Editing a minibinder against a putative HxlR family regulator

The starting design was a 63-residue minibinder with three helices, set against a mostly helical surface of a putative HxlR family transcriptional regulator from Mycobacteriales. The structures and effects on binding described here were all computed by a model, so they are plausible estimates rather than measurements.

Target: MSGKETLEADGSEATASDSERAARSGAAADRIAARADRLVEIEDLCDGAGSIRSALATVGGVWAMSVLIALRQGPMRYSELKRRVAGINDRMLSQTLQRFERDGLVERRPISVSSSREEYVLTDIGIEICTAVSEFVFVVMKLAPRVAVARTKFDAAE

Starting design: PFTPFLSPDASEEDFRKVFEAIAEKYKDEMPEYNDETIDIMVKQYSKDPEGPQIANLRILFLN

This is the structural model for those sequences.
């Protein structure tokens, strides 16, 4: 299981805590390893039928992550989601929402007692998954400049 | 403070505005967004057919 520092964005840089920072780096790797021991072995992550693999496929695309993050801001009608997730088409949005409903990440509820209109809302499961997805996307966003530099170096070496 | 989402035919200027907005909003957390790295990212994302889709995911964190 790869390292997870609990995705703490703020690290103290004080000199007096240098040994704590070094221990945190090693401790972060240990925490990830301990999580892997408690949850699944890496082979089960890759080959688990109809469980972890299916959930990863459901949330693992840019469209899926975008819809989850948009719903984290609050409940939204279909048309609001389509506007908020720029570039998503009806086929992809309806497929994504159906997968989320089937997996229990999202549910529909009436906007009001007297309305036939519905809005999509994250369930408790959906909130937990969206929290992890949001942290992942934030880390990717933070590291994007370094990835861009690495890509440039790779392309220049060809 | 509203950053509009990128269209599929977004220009280099459009991408630059997004990355500069990220640099400003998250300057304490993302110091590696600077003029040099933004130039690199603008060139890479503007050539990528999926560049607008990927950048739009980040706009969700701006608004």
């Amino acid at each position: 299981m790869s390292g997870k520092e609990t995705l703490e964005a703020d690290g103290s840089e004080a000199t007096a805590s240098d040994s704590e920072r070094a221990a945190r780096s090693g401790a972060a790797a240990d925490r990830i390893a301990a999580r892997a021991d408690r949850l699944v072995e890496i082979e089960d992550l890759c080959d688990g039928a109809g469980s972890i693999r299916s959930a990863l496929a459901t949330v693992g695309g840019v469209w899926a992550m975008s819809v989850l993050i948009a719903l984290r801001q609050g409940p939204m009608r279909y048309s609001e989601l389509k506007r908020r997730v720029a570039g998503i088409n009806d086929r992809m949005l309806s497929q994504t929402l159906q997968r989320f409903e089937r997996d229990g990440l999202v549910e529909r509820r009436p906007i009001s007692v007297s309305s036939s209109r519905e809005e999509y809302v994250l369930t408790d499961i959906g909130i937990e998954i969206c929290t992890a997805v949001s942290e992942f996307v934030f880390v990717v966003m933070k590291l994007a400049p370094r990835v861009a530099v690495a890509r440039t170096k790779f392309d220049a070496a060809e | 403070p509203f950053t509009p989402f990128l269209s599929p035919d977004a220009s280099e200027e459009d991408f630059r505005k997004v990355f500069e907005a990220i640099a400003e909003k998250y300057k304490d957390e993302m110091p590696e967004y600077n003029d040099e790295t933004i130039d690199i990212m603008v060139k890479q994302y503007s050539k990528d057919p999926e560049g607008p889709q990927i950048a739009n995911l980040r706009i969700l964190f701006l608004n």

The binder's third helix laid L57, L60 and F61 across a largely nonpolar patch that included the target's S66, I69, V137 and F138. Nearby, the target's M141 was surrounded by the binder's I22, Y26, M30, R58 and F61, while the binder's Y33 hydrogen-bonded to its backbone. The binder's second helix ran along the target from A144 to T152, using T37, I40, M41 and Q44. At the edges, the binder's E32 met the target's P145 and R146, and its F5 met R84 and A86. Each variant was built from the best design so far, called the current lead, and compared with it. All edits were to the binder.

The first variant combined T37F in the second helix with F61I in the third, and was predicted to be very harmful. T37 had rested against the target's P145, and F61 among its I69, S134, V137, F138 and M141. The model could no longer place the binder reliably. A ring at 37 may have crowded the interface, or a smaller, branched residue at 61 may have left a gap, but the two effects could not be separated.

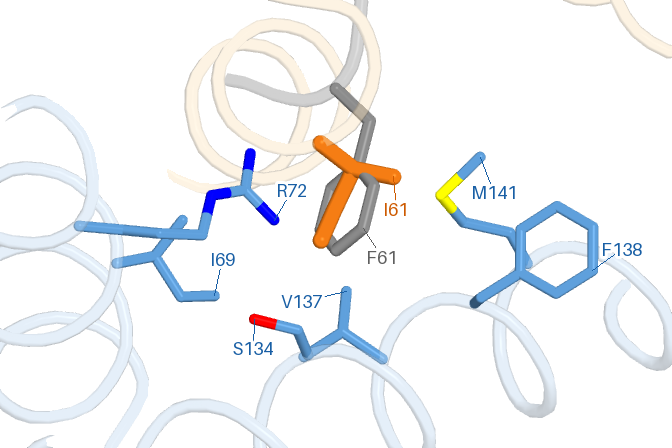
F61I with the target's I69, S134, V137, F138 and M141, showing the old side chain in gray, the new one in orange and target residues in blue. Here and below, any dashes link polar atoms that lie close in one sampled model; the text follows the consensus of the predictions, so the two can differ.

M41F, in the second helix, was also predicted to be very harmful. The methionine had fitted against the target's A144 and P145, whereas phenylalanine gave no dependable arrangement of the complex. Both are hydrophobic, so shape was the likelier problem: methionine can bend to fit where a rigid ring cannot.

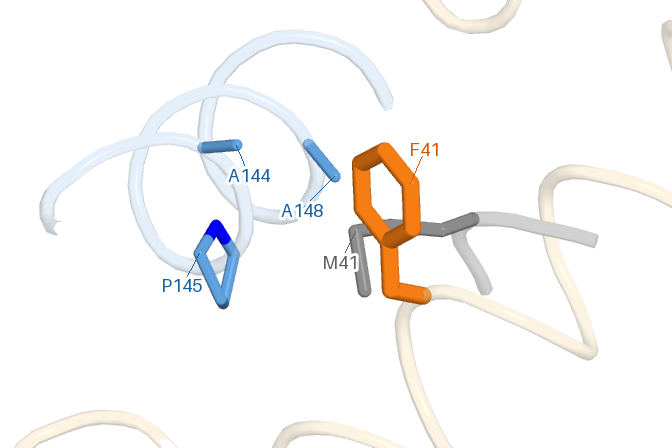
M41F with the target's A144, P145 and A148.

For E50D, in the third helix, the prediction was harmless. Neither acid made lasting contact with the target, which probably explains why shortening the side chain mattered little. The binder's L60 picked up the target's A70 without evident benefit, and the starting design remained the current lead.

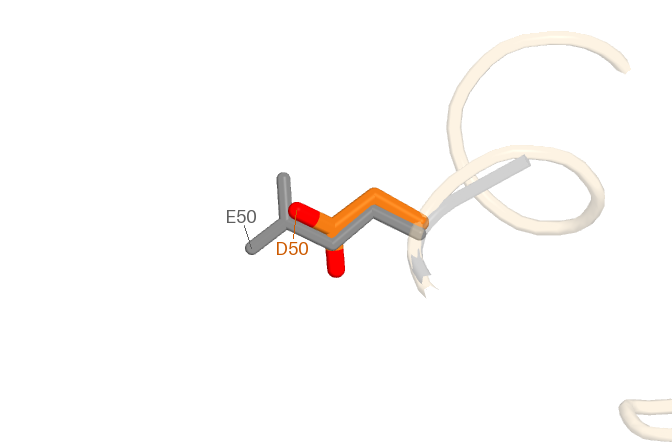
E50D, with no target residue near enough to be drawn.

E32D, in the loop between the first two helices, was likewise predicted to be harmless. Aspartate touched the target's P145 and R146 just as glutamate had. It kept a negative charge near the arginine, and the extra reach of glutamate seemed unnecessary. The variant was not adopted.

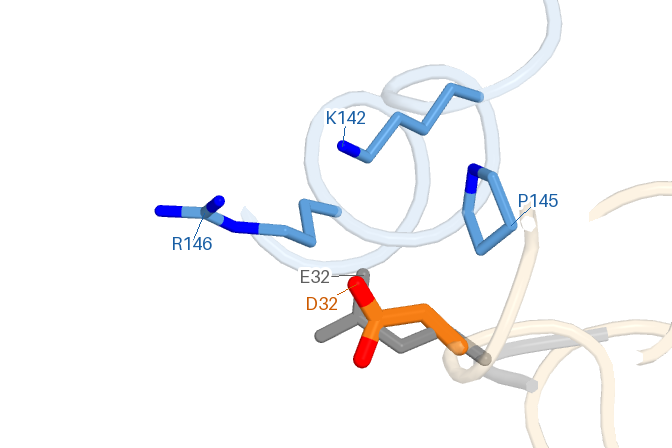
E32D with the target's K142, P145 and R146.

Next came F5M, in the binder's N-terminal loop, which was predicted to be harmless and was not carried forward. Phenylalanine had lain against the target's R84 and A86, while methionine retained only A86. The ring's contact with R84 apparently contributed little.

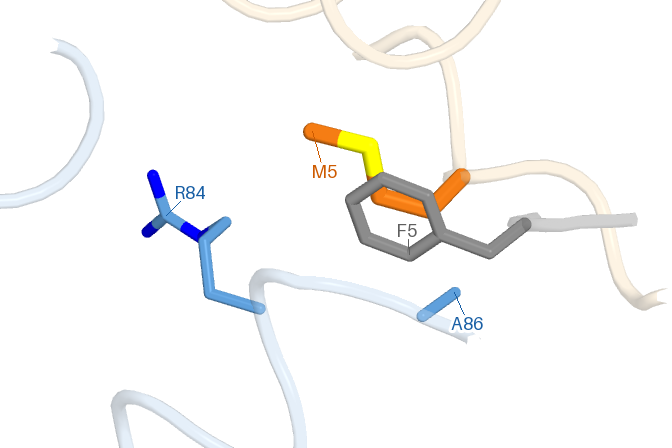
F5M with the target's R84 and A86.

Together, M41W and the third-helix edit Q53L were predicted to be very harmful. M41 had met the target's A144 and P145, and Q53 its V62 and W63, but the variant had no trustworthy placement. Tryptophan is bulkier than the phenylalanine already tried at 41, so crowding there was plausible, although Q53L could also have contributed.

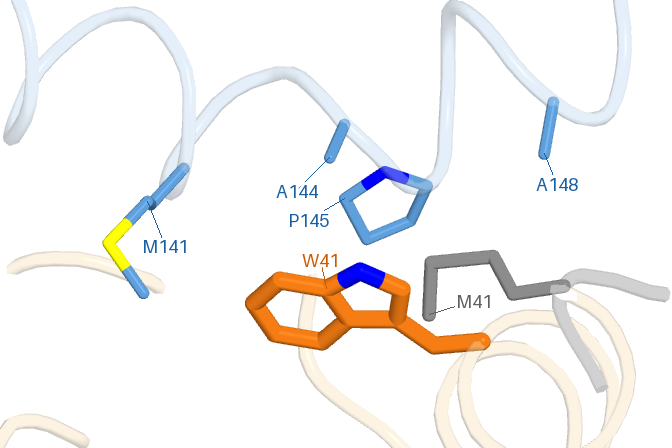
M41W with the target's M141, A144, P145 and A148.

The pairing of E29A, in the first helix, with T37V was predicted to be harmful. E29 had leaned on the target's F138, whereas alanine only grazed F138 and K142. Valine kept threonine's contact with the target's P145 but lacked its hydroxyl, and the binder's F5 lost the target's R84. Either the trimmed side chain at 29 or the lost polarity at 37 could have been responsible.

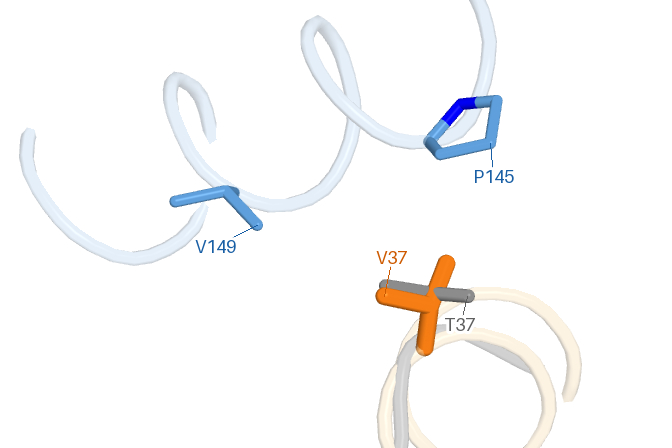
T37V with the target's P145 and V149.

Reversing the loop's charge with E32R was predicted to be very harmful. Where glutamate had touched the target's P145 and R146, arginine made no persistent contact. The binder's Y26 also lost the target's M141, and its L57 lost S66. Given that aspartate was tolerated here, repulsion from the target's R146 was a reasonable explanation.

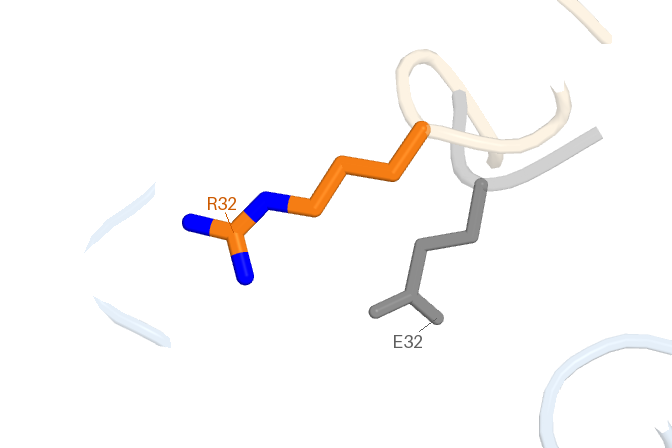
E32R, with the old binder overlaid on the new pose and no target residue close enough to show.

Y26F in the first helix and Y45R in the second made a variant that was predicted to be very harmful. Y26 had touched the target's F138 and M141, but phenylalanine kept only F138. Y45 had brushed the target's A144, and arginine found no stable partner. The binder shifted, with its F5, Q53 and L57 losing the target's A86, W63 and M65, respectively. The missing hydroxyl or the added charge might have unsettled it, but neither edit was tested alone.

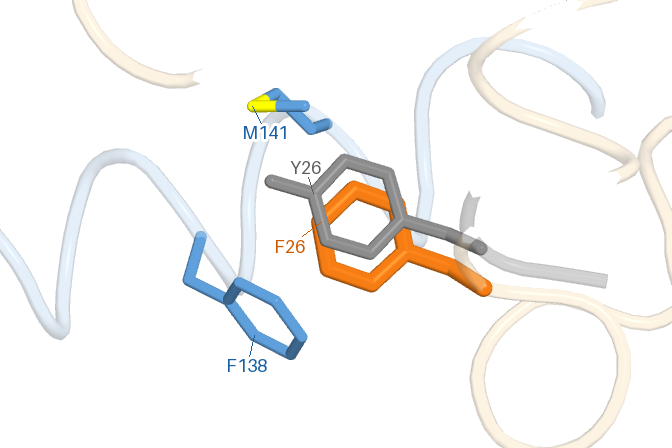
Y26F with the target's F138 and M141.

L60N, in the third helix, was predicted to be harmless. Leucine had contacted the target's S66, I69 and R84, while asparagine kept just I69. The binder's F5, L57 and F61 also lost the target's A86, V137 and I69, respectively. The contacts did not explain why these losses cost so little, but position 60 apparently could accept a polar residue. The current lead was unchanged.

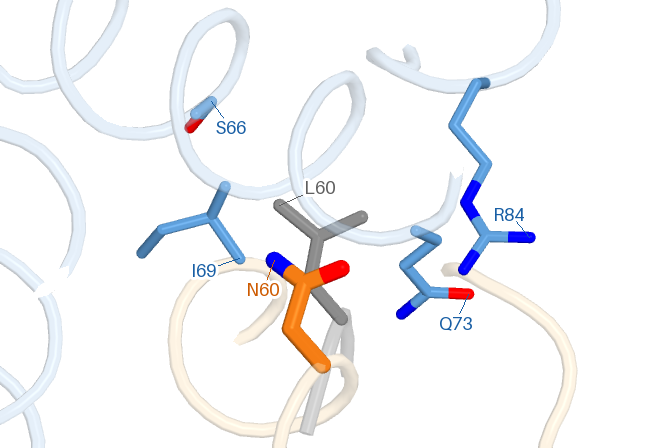
L60N with the target's S66, I69, Q73 and R84.

The prediction for the loop edit M30Y combined with L60M was harmful. Methionine at 30 had nestled against the target's F138, M141 and K142. Tyrosine kept the latter two and hydrogen-bonded to the backbone of F138, while methionine at 60 exchanged the target's R84 for A70. Meanwhile the binder's Y26 lost F138 and its F61 lost M141. Disturbing these aromatic contacts may have outweighed the new hydrogen bond, though the cost could not be assigned to either edit.

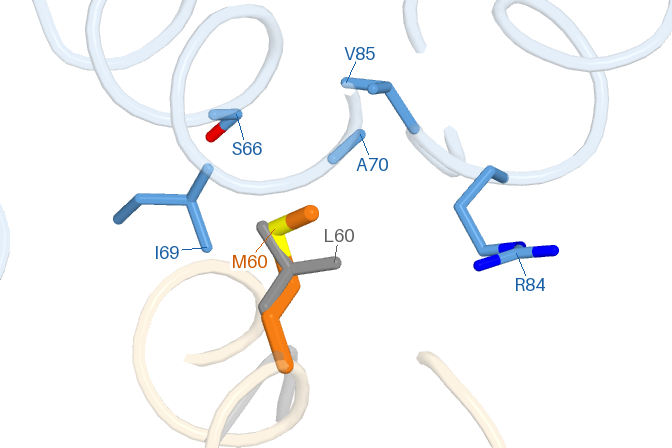
L60M with the target's S66, I69, A70, R84 and V85.

D28E, in the first helix, was tried with E32D, and the pair was predicted to be harmless. Position 28 stayed clear of the target with either acid, and D32 again preserved the contacts with the target's P145 and R146. These conservative exchanges left the starting design as the current lead.

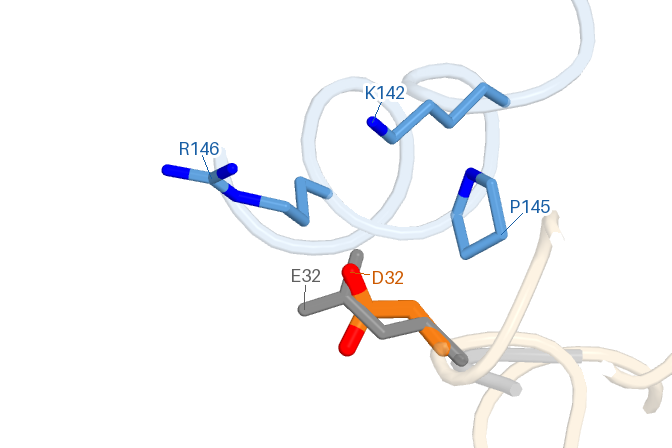
E32D with the target's K142, P145 and R146.

R58K, in the third helix, was predicted to be helpful, and this variant became the current lead. Lysine touched the target's M141 as arginine had, while the binder's Y26 lost M141 and its L57 lost the target's M65. The contacts therefore did not account for the gain. One possibility was that arginine's broad, polar tip suited this nonpolar spot poorly.

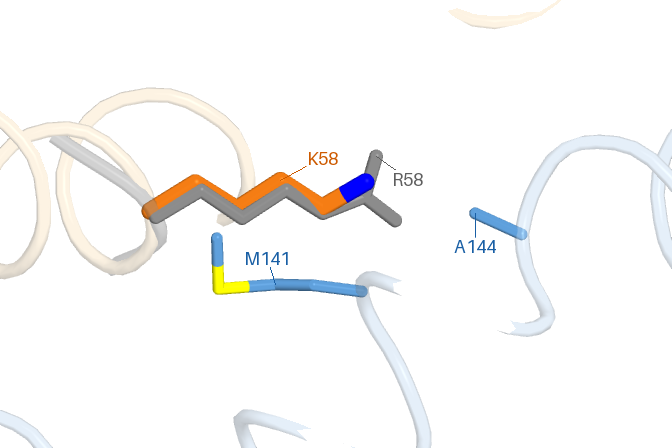
R58K with the target's M141 and A144.

On that background, I40E in the second helix was predicted to be harmful. Isoleucine had rested on the target's A148. Glutamate kept that contact and reached the target's T152, forming a hydrogen bond. The bond may not have repaid the cost of partly removing a charged group from water in a place previously filled by a hydrophobic residue.

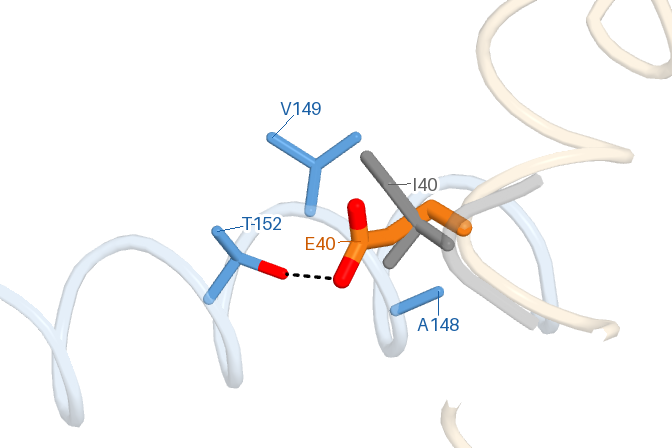
I40E with the target's A148, V149 and T152.

Combining E32D with K58F was predicted to be helpful, and both edits entered the current lead. D32 held the same contacts with the target's P145 and R146. Lysine at 58 had touched only the target's M141, but phenylalanine spread over V140, M141 and A144. The binder's Y26 regained M141, although its Y33 and Q44 lost side-chain packing with M141 and R151, respectively. K58F was not tested alone, but E32D had made little difference by itself earlier. This suggested that the gain came from covering a nonpolar patch with an uncharged ring.

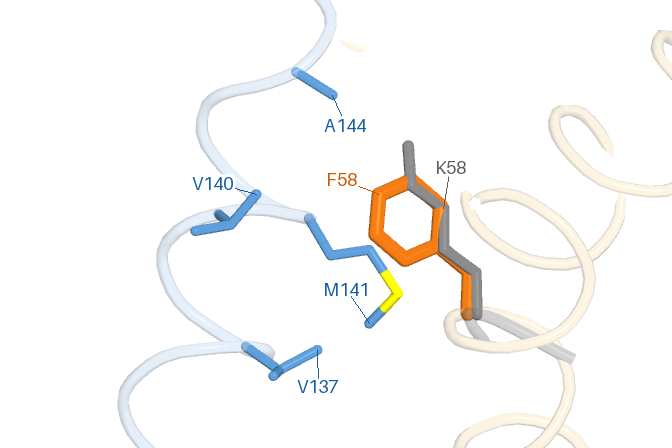
K58F with the target's V137, V140, M141 and A144.

N56I, also in the third helix, was predicted to be harmful. Asparagine had only skimmed the target's A86, whereas isoleucine settled against it. The binder's F5 lost both R84 and A86 of the target, while its Q44 and L57 regained R151 and M65. Isoleucine may have displaced F5, but F5 had lost each of those contacts before at little cost, so the explanation was incomplete.

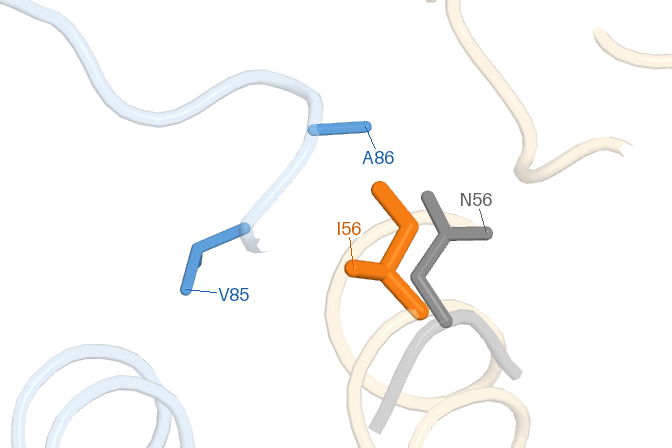
N56I with the target's V85 and A86.

The variant carrying Y26D and M30V was predicted to be very harmful. Both original residues had covered the target's F138 and M141. Aspartate at 26 fell out of contact, and valine at 30 reached only the target's K142. The binder's F61 also lost the target's I69, and new contacts elsewhere, including the binder's L62 with M141, did not compensate. Shrinking both side chains probably left an important hydrophobic surface poorly covered.

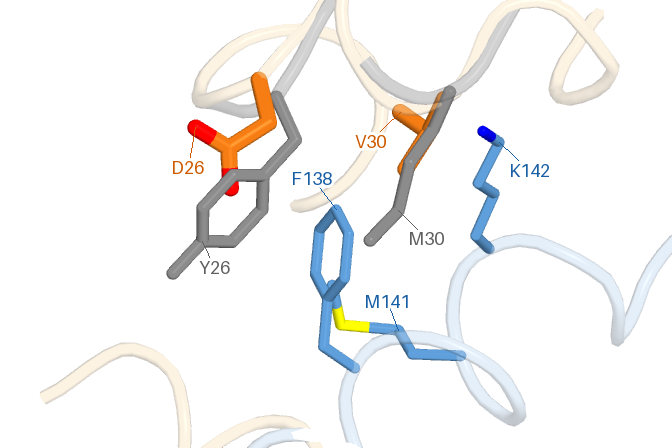
M30V and Y26D with the target's F138, M141 and K142.

In the second helix, M41A together with Y45F was predicted to be harmful. Alanine gave up methionine's fit against the target's A144 and P145, making only glancing contact with P145 and A148. Phenylalanine at 45 sat more firmly on A144 than tyrosine had, and the binder's D48 formed a salt bridge with the target's R151. However, the binder's D32 and T37 both lost P145. Weaker packing around that proline was a plausible cause, though the edits were not separated.

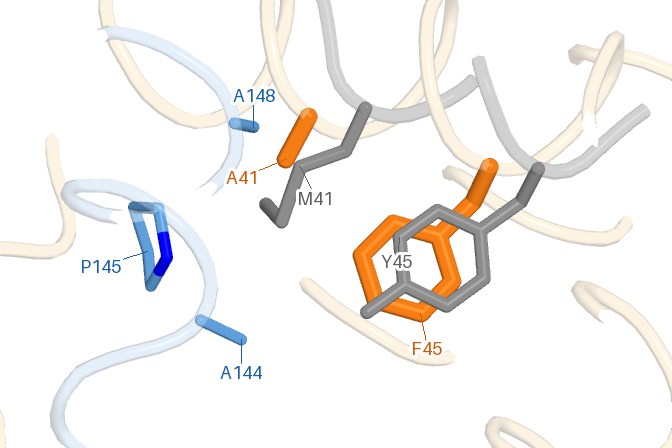
M41A and Y45F with the target's A144, P145 and A148.

F5Q with the third-helix edit I59V was predicted to be harmless and was not adopted. Glutamine kept the target's A86 and replaced the ring's contact with R84 by hydrogen bonding to the backbone of R83 and R84. Position 59 stayed away from the target with either residue, and the binder's N56 moved against A86. As with methionine, position 5 seemed able to trade one kind of contact for another.

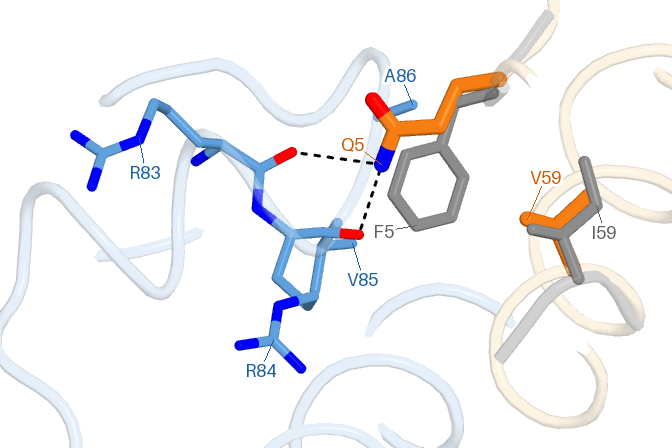
F5Q and I59V with the target's R83, R84, V85 and A86.

The best design overall was therefore the one carrying E32D and R58F, the latter reached by way of lysine. It was predicted to bind far better than the starting design, with a confidently modelled interface.

Final design: PFTPFLSPDASEEDFRKVFEAIAEKYKDEMPDYNDETIDIMVKQYSKDPEGPQIANLFILFLN

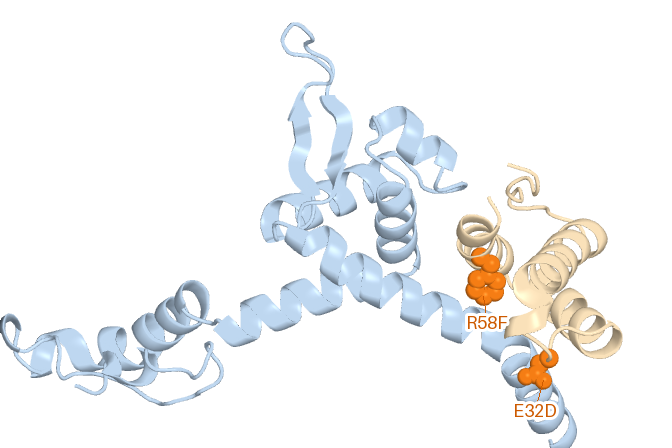
The final complex, with the target in pale blue, the binder in pale orange and the side chains that differ from the start as orange spheres.

For this target, the predictions favor close hydrophobic cover of the helical face from V137 to P145, centered on M141. On the binder, that means phenylalanine at 58 and keeping Y26, M30 and F61, although the evidence for those three came from paired edits. They favor flexible methionine at 41 against the target's A144 and P145, a nonpolar residue at 40 against A148, and either acid at 32 near R146. The backbone hydrogen bonds from the binder's Y33 and Q44 persisted in the final design but were never tested directly. Binder positions 5 and 60 appear to accept polar residues, and 28, 50 and 59 conservative exchanges. The predictions argue against rings at 41, arginine at 32, glutamate at 40, isoleucine at 56, and shrinking 26 and 30 together. They also give little reason to pursue a new hydrogen bond or salt bridge at the expense of the existing nonpolar fit.